# Mutations in a minibinder against a Papaveroideae pectinesterase inhibitor domain

The target was a pectinesterase inhibitor domain from Papaveroideae.

Target sequence: MASQNHLSCAFLMMTTILVLSPNVKAIPAIPAIPDMGPMTPFCKFAEYPALCKSIVKVGSGADSGSFAIQSAIQATMLQAKQTMTTINKLIATTQDNAVKGSLQTCSELYDSAISDLGTSLQNLKDKEREDMRINLSAVMTDFDTCTDSFNEVSVDSPIAKVNQLLYQLSTNCLNLASHLKL

Starting binder sequence: SVRRRRLLRARVRKQAAEFALRHGAGDLDPLVASFDPEQLEILMTDPVLARRYPAMARAQEEWRRRQ

Backbone model:
Amino acid sequence: MASQNHLSCAFLMMTTILVLSPNVKAIPAIPAIPDMGPMTPFCKFAEYPALCKSIVKVGSGADSGSFAIQSAIQATMLQAKQTMTTINKLIATTQDNAVKGSLQTCSELYDSAISDLGTSLQNLKDKEREDMRINLSAVMTDFDTCTDSFNEVSVDSPIAKVNQLLYQLSTNCLNLASHLKL
Amino acid sequence: SVRRRRLLRARVRKQAAEFALRHGAGDLDPLVASFDPEQLEILMTDPVLARRYPAMARAQEEWRRRQ
């Protein structure tokens, strides 16, 4: 779980290029090109902060907490919809009944998650932080349950990587929502 | 059926996750009291909840020892 926080190796690669500076020690952790660092402080609350930074830097310049959460929820919803399309195609072509059954369970969970992500956006608009947190927790649980549906029948998941990405995205959404002051 | 059991498990997981969010995992007695025997078995054997919540993992181990 914690290893995902360090998969953003691109930031580390940028810092190694600047070794010709007279004071090399001042460079390693800070890229030469300013990124959208203003959203970085709110991402410190995310369990997967590198993933958080990759999402919210598109929405820089907005009011910090609400815009960051809205952006994170919208990115999660877009990825979930794209993955649900993949799930439905896989259901149509999969011959193994155990894998097909687990995919069908995931399709139902994704439909629920997409609905709850939409409700969480409305909760944010209505300044209902606790309802938003409950809906985001349910979303997070849906992606985790999709993983488990393959584990309980001991088959490999054809969507394991993207489903784990969605779990991490939704976890970050809940973390940010939990630190939002309305 | 398999479908019914999967839906019930998903519901129990969501209820337990909501409880943990609202109340923490310090006192699980109100959550436990809200479940019938099938739901309680699902709660106390669920690997997803145990992985996500260390306090739930400890509660599951204690429940197992008392059976």

All structures and binding effects here are computational predictions, not experimental measurements.

## R9Q + E18R

Under R9Q + E18R, predicted binding was worse. On the binder's first helix, Q9 reduced a salt bridge with target E152 to a hydrogen bond. R18 stayed against target I134, reached A138, and added a salt bridge to D116 and a hydrogen bond to N135. These gains apparently did not offset the weaker link to E152 and the loss of binder R6's hydrogen bonds.

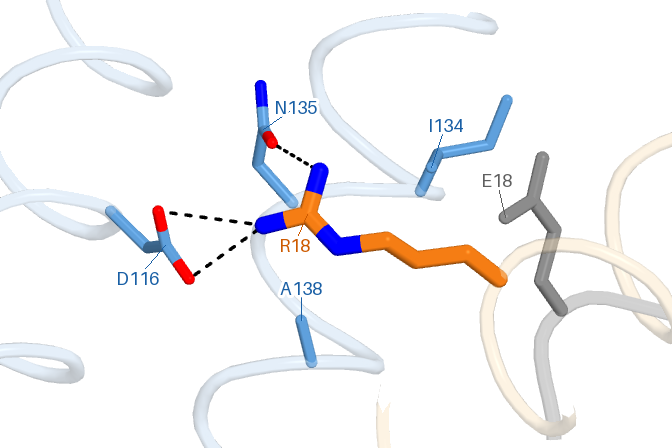
E18R beside target D116, I134, N135 and A138, with the old side chain gray, the new one orange and target residues blue. Here and below, any dashes link polar atoms that lie close in one sampled model; the text goes by what most predictions agree on, which may be fewer bonds.

## R9N + A17D

The complex with R9N + A17D was likely far looser than with the running best, still the starting binder. The short N9 hardly reached target E152. D17, also on helix 1, hydrogen-bonded to target T141 but brought negative charge toward an acidic surface. Either change could have been costly.

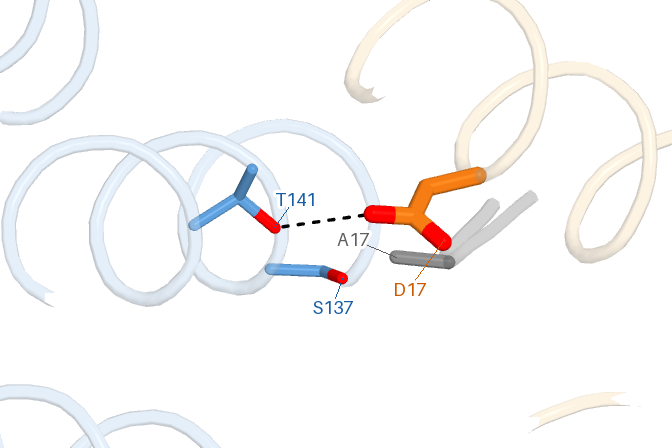
A17D beside target S137 and T141.

## A10R

Predicted affinity fell sharply following A10R. Binder A10 had only grazed target L109 and T145, and the mutant could not be placed reliably on the target. A long side chain may not have fitted this binding arrangement.

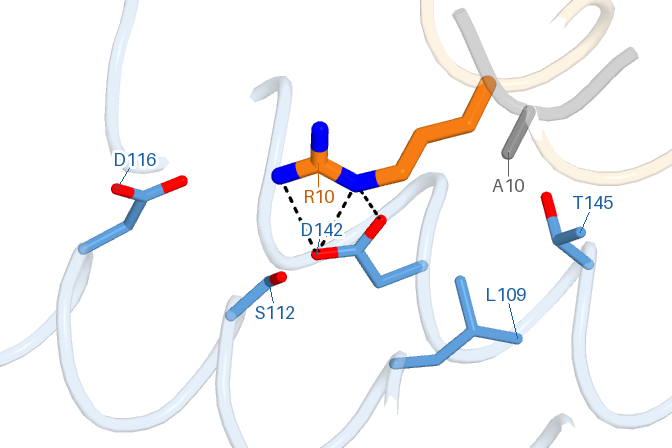
A10R with target L109, S112, D116, D142 and T145.

## R3E + E18F

The R3E + E18F variant looked, in the model, like a far worse binder than the running best. No dependable complex emerged. Binder R3 had formed a salt bridge with target E108, which glutamate would be expected to repel, but the bulky F18 replacing a contact with target I134 may also have contributed.

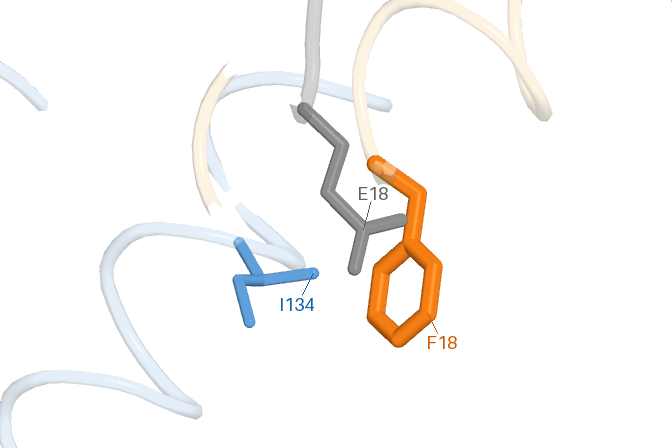
E18F beside target I134.

## R9L + E18R

The computed binding call for R9L + E18R was a large loss. R18 again engaged target D116, I134 and N135, while L9 scarcely met E152 and binder R6 lost its own salt bridge there. This design differed from R9Q + E18R only at position 9, suggesting that a polar partner suited E152 better than a hydrophobic one.

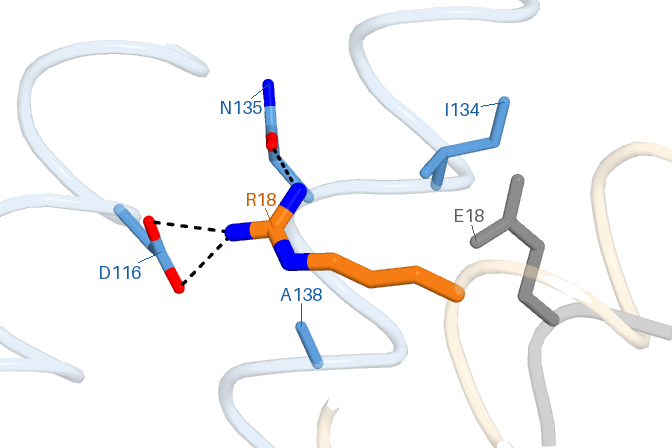
E18R with target D116, I134, N135 and A138.

## A10G

In the A10G variant, predicted recognition of the target was poorer than in the running best. G10 only brushed target T141 and T145, and binder R6 no longer rested against target T105. Losing alanine's methyl group may have loosened the fit or the helix.

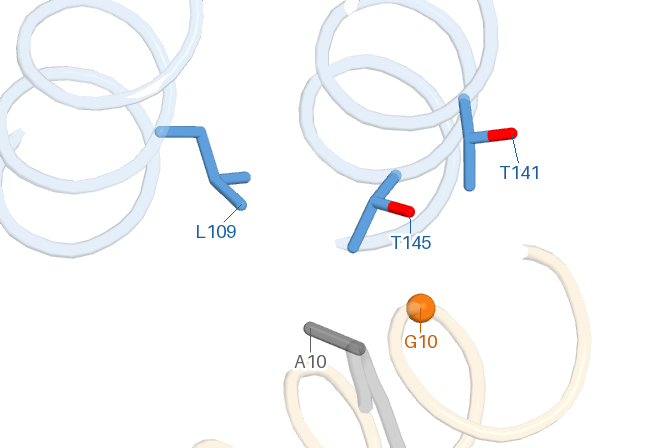
A10G near target L109, T141 and T145.

## R6L + L43F

Under R6L + L43F, modelled binding was better, and this design became the running best. Binder R6 had hydrogen-bonded to target G101 and T105 and paired with E152, whereas L6 lay against D148, S149 and E152. The binder shifted, bringing its L7 onto target L109, A10 onto T145 and R9 into a salt bridge with D148.

F43, on helix 3, made no lasting target contact. Reseating around leucine is a plausible explanation, although the two mutations were never separated.

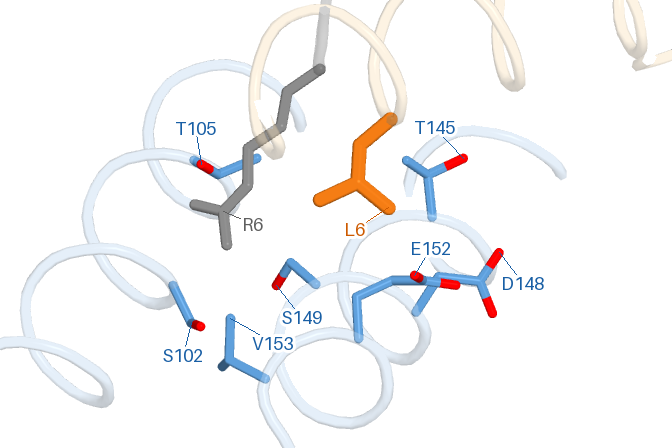
R6L among target T105, T145, D148, S149 and E152.

## A17G

The complex with A17G was likely tighter than with the running best, and the mutation was carried forward. Both alanine and glycine only skimmed target S137. New contacts appeared further along helix 1, with binder R3 against target Q104, L6 against T105 and L7 against E108. The smaller residue may have let the helix settle closer.

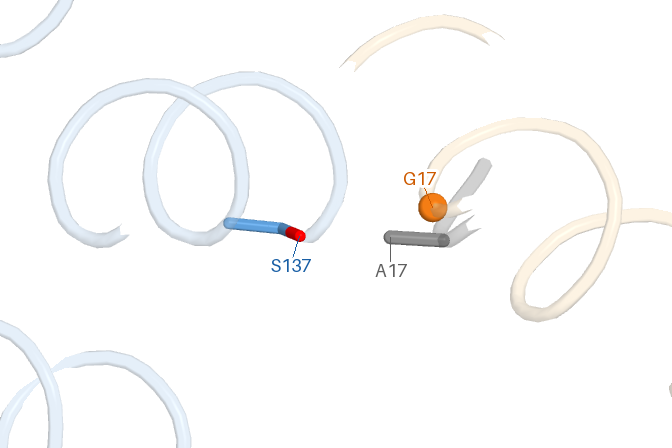
A17G beside target S137.

## A20I

Predicted affinity was roughly maintained following A20I, which was not kept. Neither side chain at this helix 1 position made steady contact with the target, so the extra bulk presumably had nothing to engage.

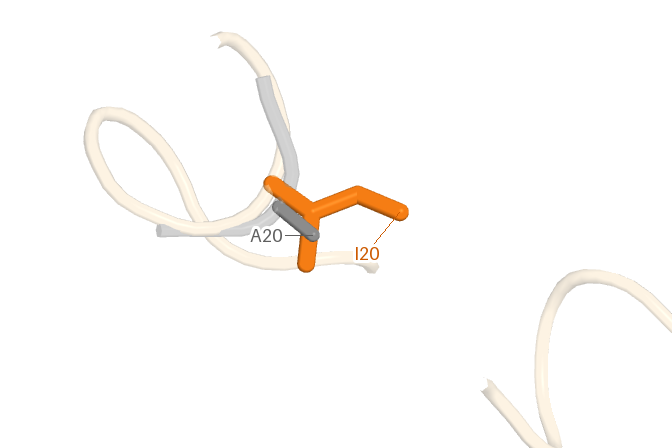
A20I, with no target residue close enough to draw.

## K14N + R52Y

The K14N + R52Y variant was predicted to be a far worse binder than the running best. N14 still touched target A138 and T141 but lost lysine's salt bridge to D142 and hydrogen bond to S112. On helix 4, Y52 stayed against target M140 and hydrogen-bonded to D144 and Y167, giving up arginine's salt bridge to D144. Neutral contacts seemed poor substitutes for charge pairing.

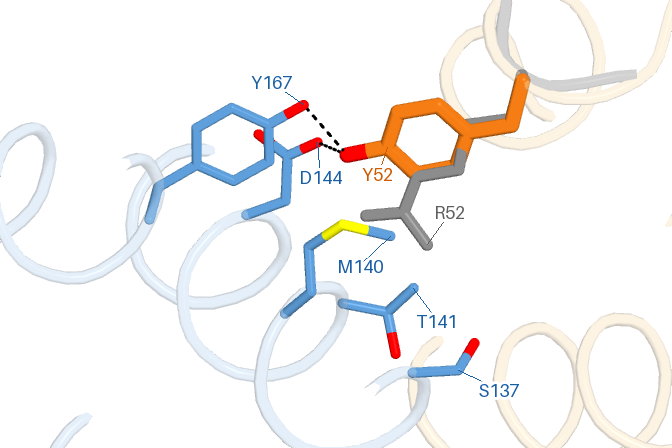
R52Y among target M140, T141, D144 and Y167.

## R13I + R52M

The computed call for R13I + R52M was a loss. Binder I13 and M52 kept nonpolar contacts, I13 with target T141 and M52 with M140 and T141. The arginines' salt bridges to D148 and D144 disappeared, however, as did binder R9's to E152. Shape alone was apparently insufficient here.

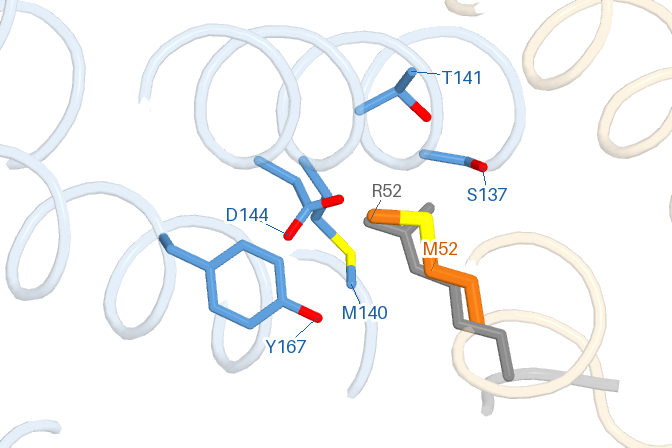
R52M among target M140, T141 and D144.

## V2D

In the V2D variant, modelled recognition was poorer than in the running best. Near the binder's N-terminus, V2 had lightly touched target E152 and V153, while D2 held no stable contact. Repulsion from E152 may have outweighed a new salt bridge between binder R22 and target E130.

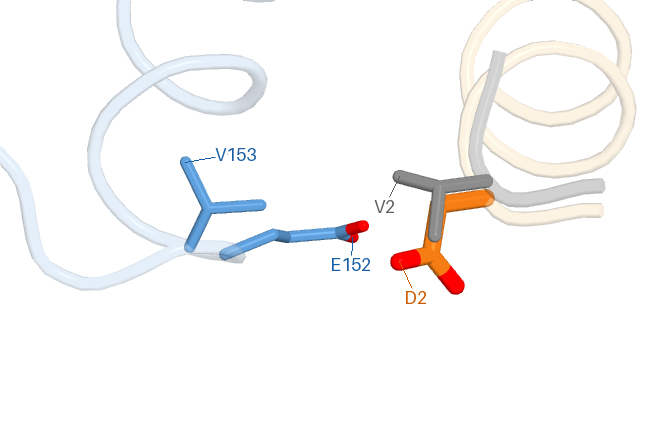
V2D near target E152 and V153.

## R3L + R51N

Under R3L + R51N, predicted binding was much worse. Binder L3 touched target T105 but surrendered the salt bridge to E108. On helix 4, N51 lost the salt bridge to target D144 and left the interface. Both losses probably mattered, though their shares are unknown.

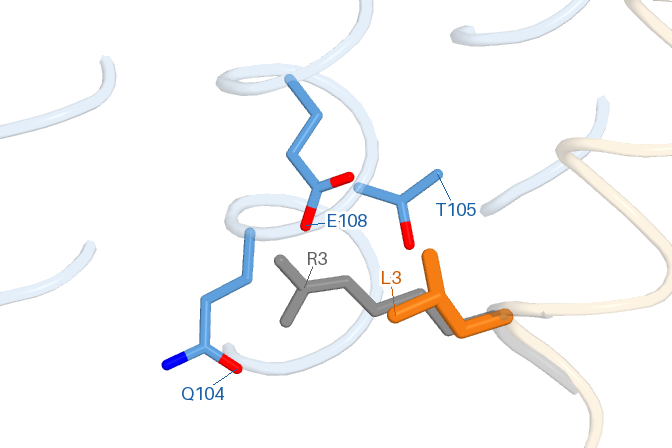
R3L near target Q104, T105 and E108.

## R13Y

The complex with R13Y was likely far looser than with the running best. Tyrosine retained contact with target T141, but neither the hydrogen bond to T145 nor the salt bridge to D148. Binder R51 also lost its pairing with target D144. This single mutation suggested that position 13 needed arginine's charge and flexible reach.

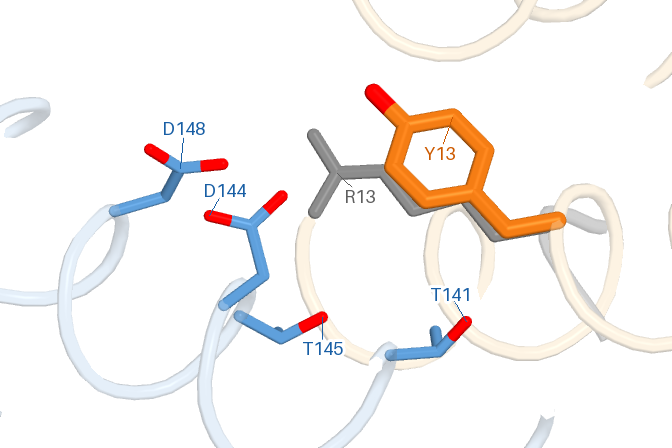
R13Y among target T141, D144, T145 and D148.

## P37E

Computed affinity was about the same following P37E, and the running best stood. This helix 3 position had no persistent target contact with either residue, which probably explains why the added charge was tolerated.

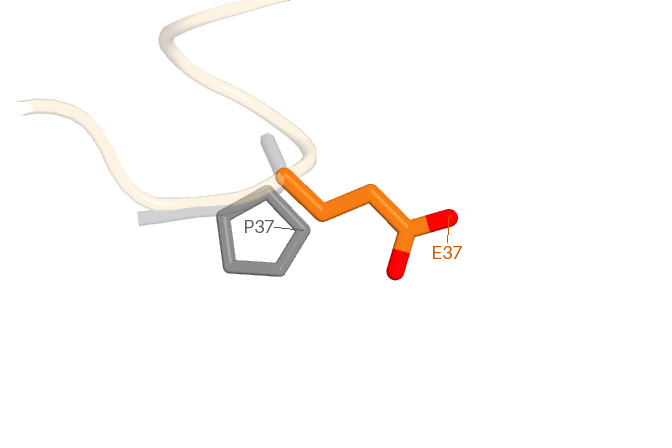
P37E, with no target residue near enough to show.

## R11E + E18R

The R11E + E18R variant looked like neither a better nor a worse binder in the prediction, and was not kept. Binder position 11 stayed clear of the target. R18 rested on target I134 as glutamate had, this time without bridging to D116. That contact therefore seemed to depend more on the side chain's aliphatic stem than on its charge.

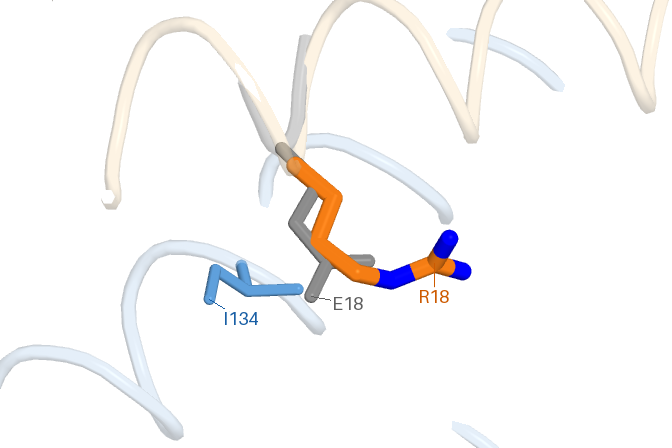
E18R beside target I134.

## A10R + Y53F

The predicted binding call for A10R + Y53F was a gain, and this design became the running best. Binder R10 kept the contact with target T145, extended along L109, hydrogen-bonded to S112 and formed a salt bridge with D142. In a binder loop, F53 lost tyrosine's faint contact with target S137, to which binder R52 now hydrogen-bonded.

A10R alone had been strongly unfavorable in the starting binder. The shift that accompanied R6L + L43F may have made room for it, but A17G or Y53F could also have contributed.

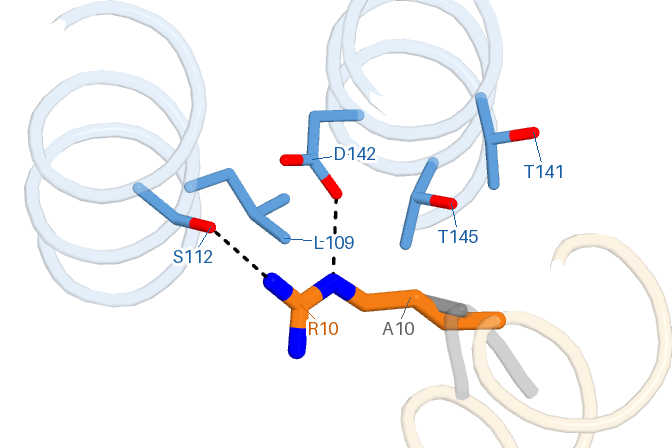
A10R among target L109, S112, D142 and T145.

## E18V + L21Q

In the E18V + L21Q variant, predicted recognition was far poorer than in the running best. The model found no reliable binding arrangement. Binder E18 and L21 had both covered target I134, with L21 also against R133. A shorter valine and a polar glutamine may have undone that hydrophobic patch.

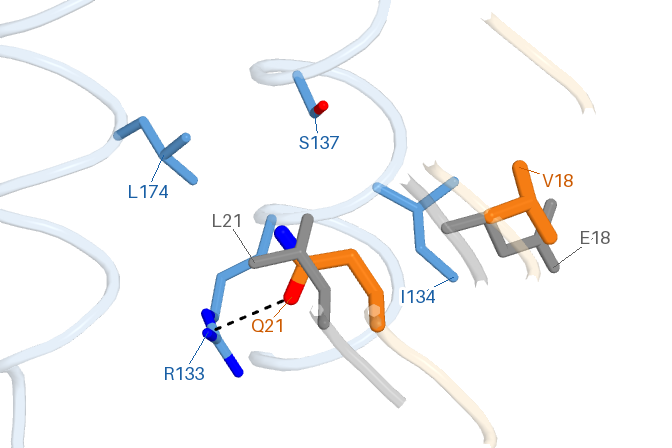
E18V and L21Q near target R133, I134, S137 and L174.

## The final design

The best design overall carried R6L + A10R + A17G + L43F + Y53F. It was predicted to bind far better than the starting binder, with a confidently modelled interface.

Final binder sequence: SVRRRLLLRRRVRKQAGEFALRHGAGDLDPLVASFDPEQLEIFMTDPVLARRFPAMARAQEEWRRRQ

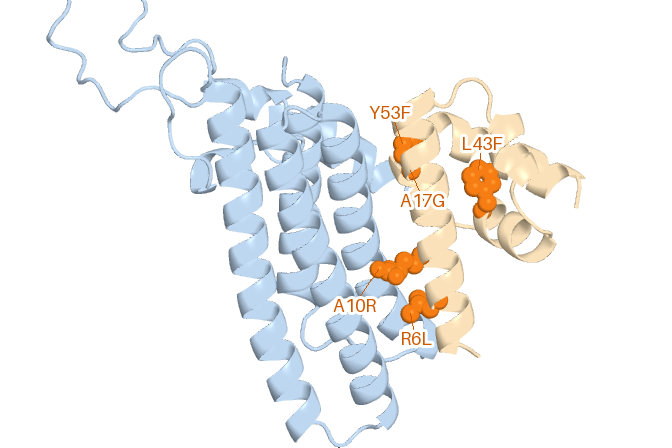
The whole final complex, with the target pale blue, the binder pale orange and side chains that differ from the start as orange spheres.

## What this target wants from a binder

The predictions favored long, positively charged side chains facing the target's acidic helices. On binder helix 1, R3 paired with target E108, R9 with E152, R10 and K14 with D142, and R13 with D148. On helix 4, R51 paired with target D144, while R52 contacted S137 and M140. The evidence was most direct for R13, and R10 was favorable only alongside other mutations.

Nonpolar contacts complemented these charges: binder L6 against target T145, D148 and S149, V48 against D144, and L21 and the stems of E18 and R22 around I134. Glycine was favored at binder position 17 but not at 10, while mutations at 20 and 37 made little difference.

The predictions argued against neutralizing the binder's salt-bridging residues, placing acids at positions 2, 3 or 17, and disturbing the cover over target I134, although much of this evidence came from paired mutations. One possible repulsion remained untested, between binder D46 and target D148.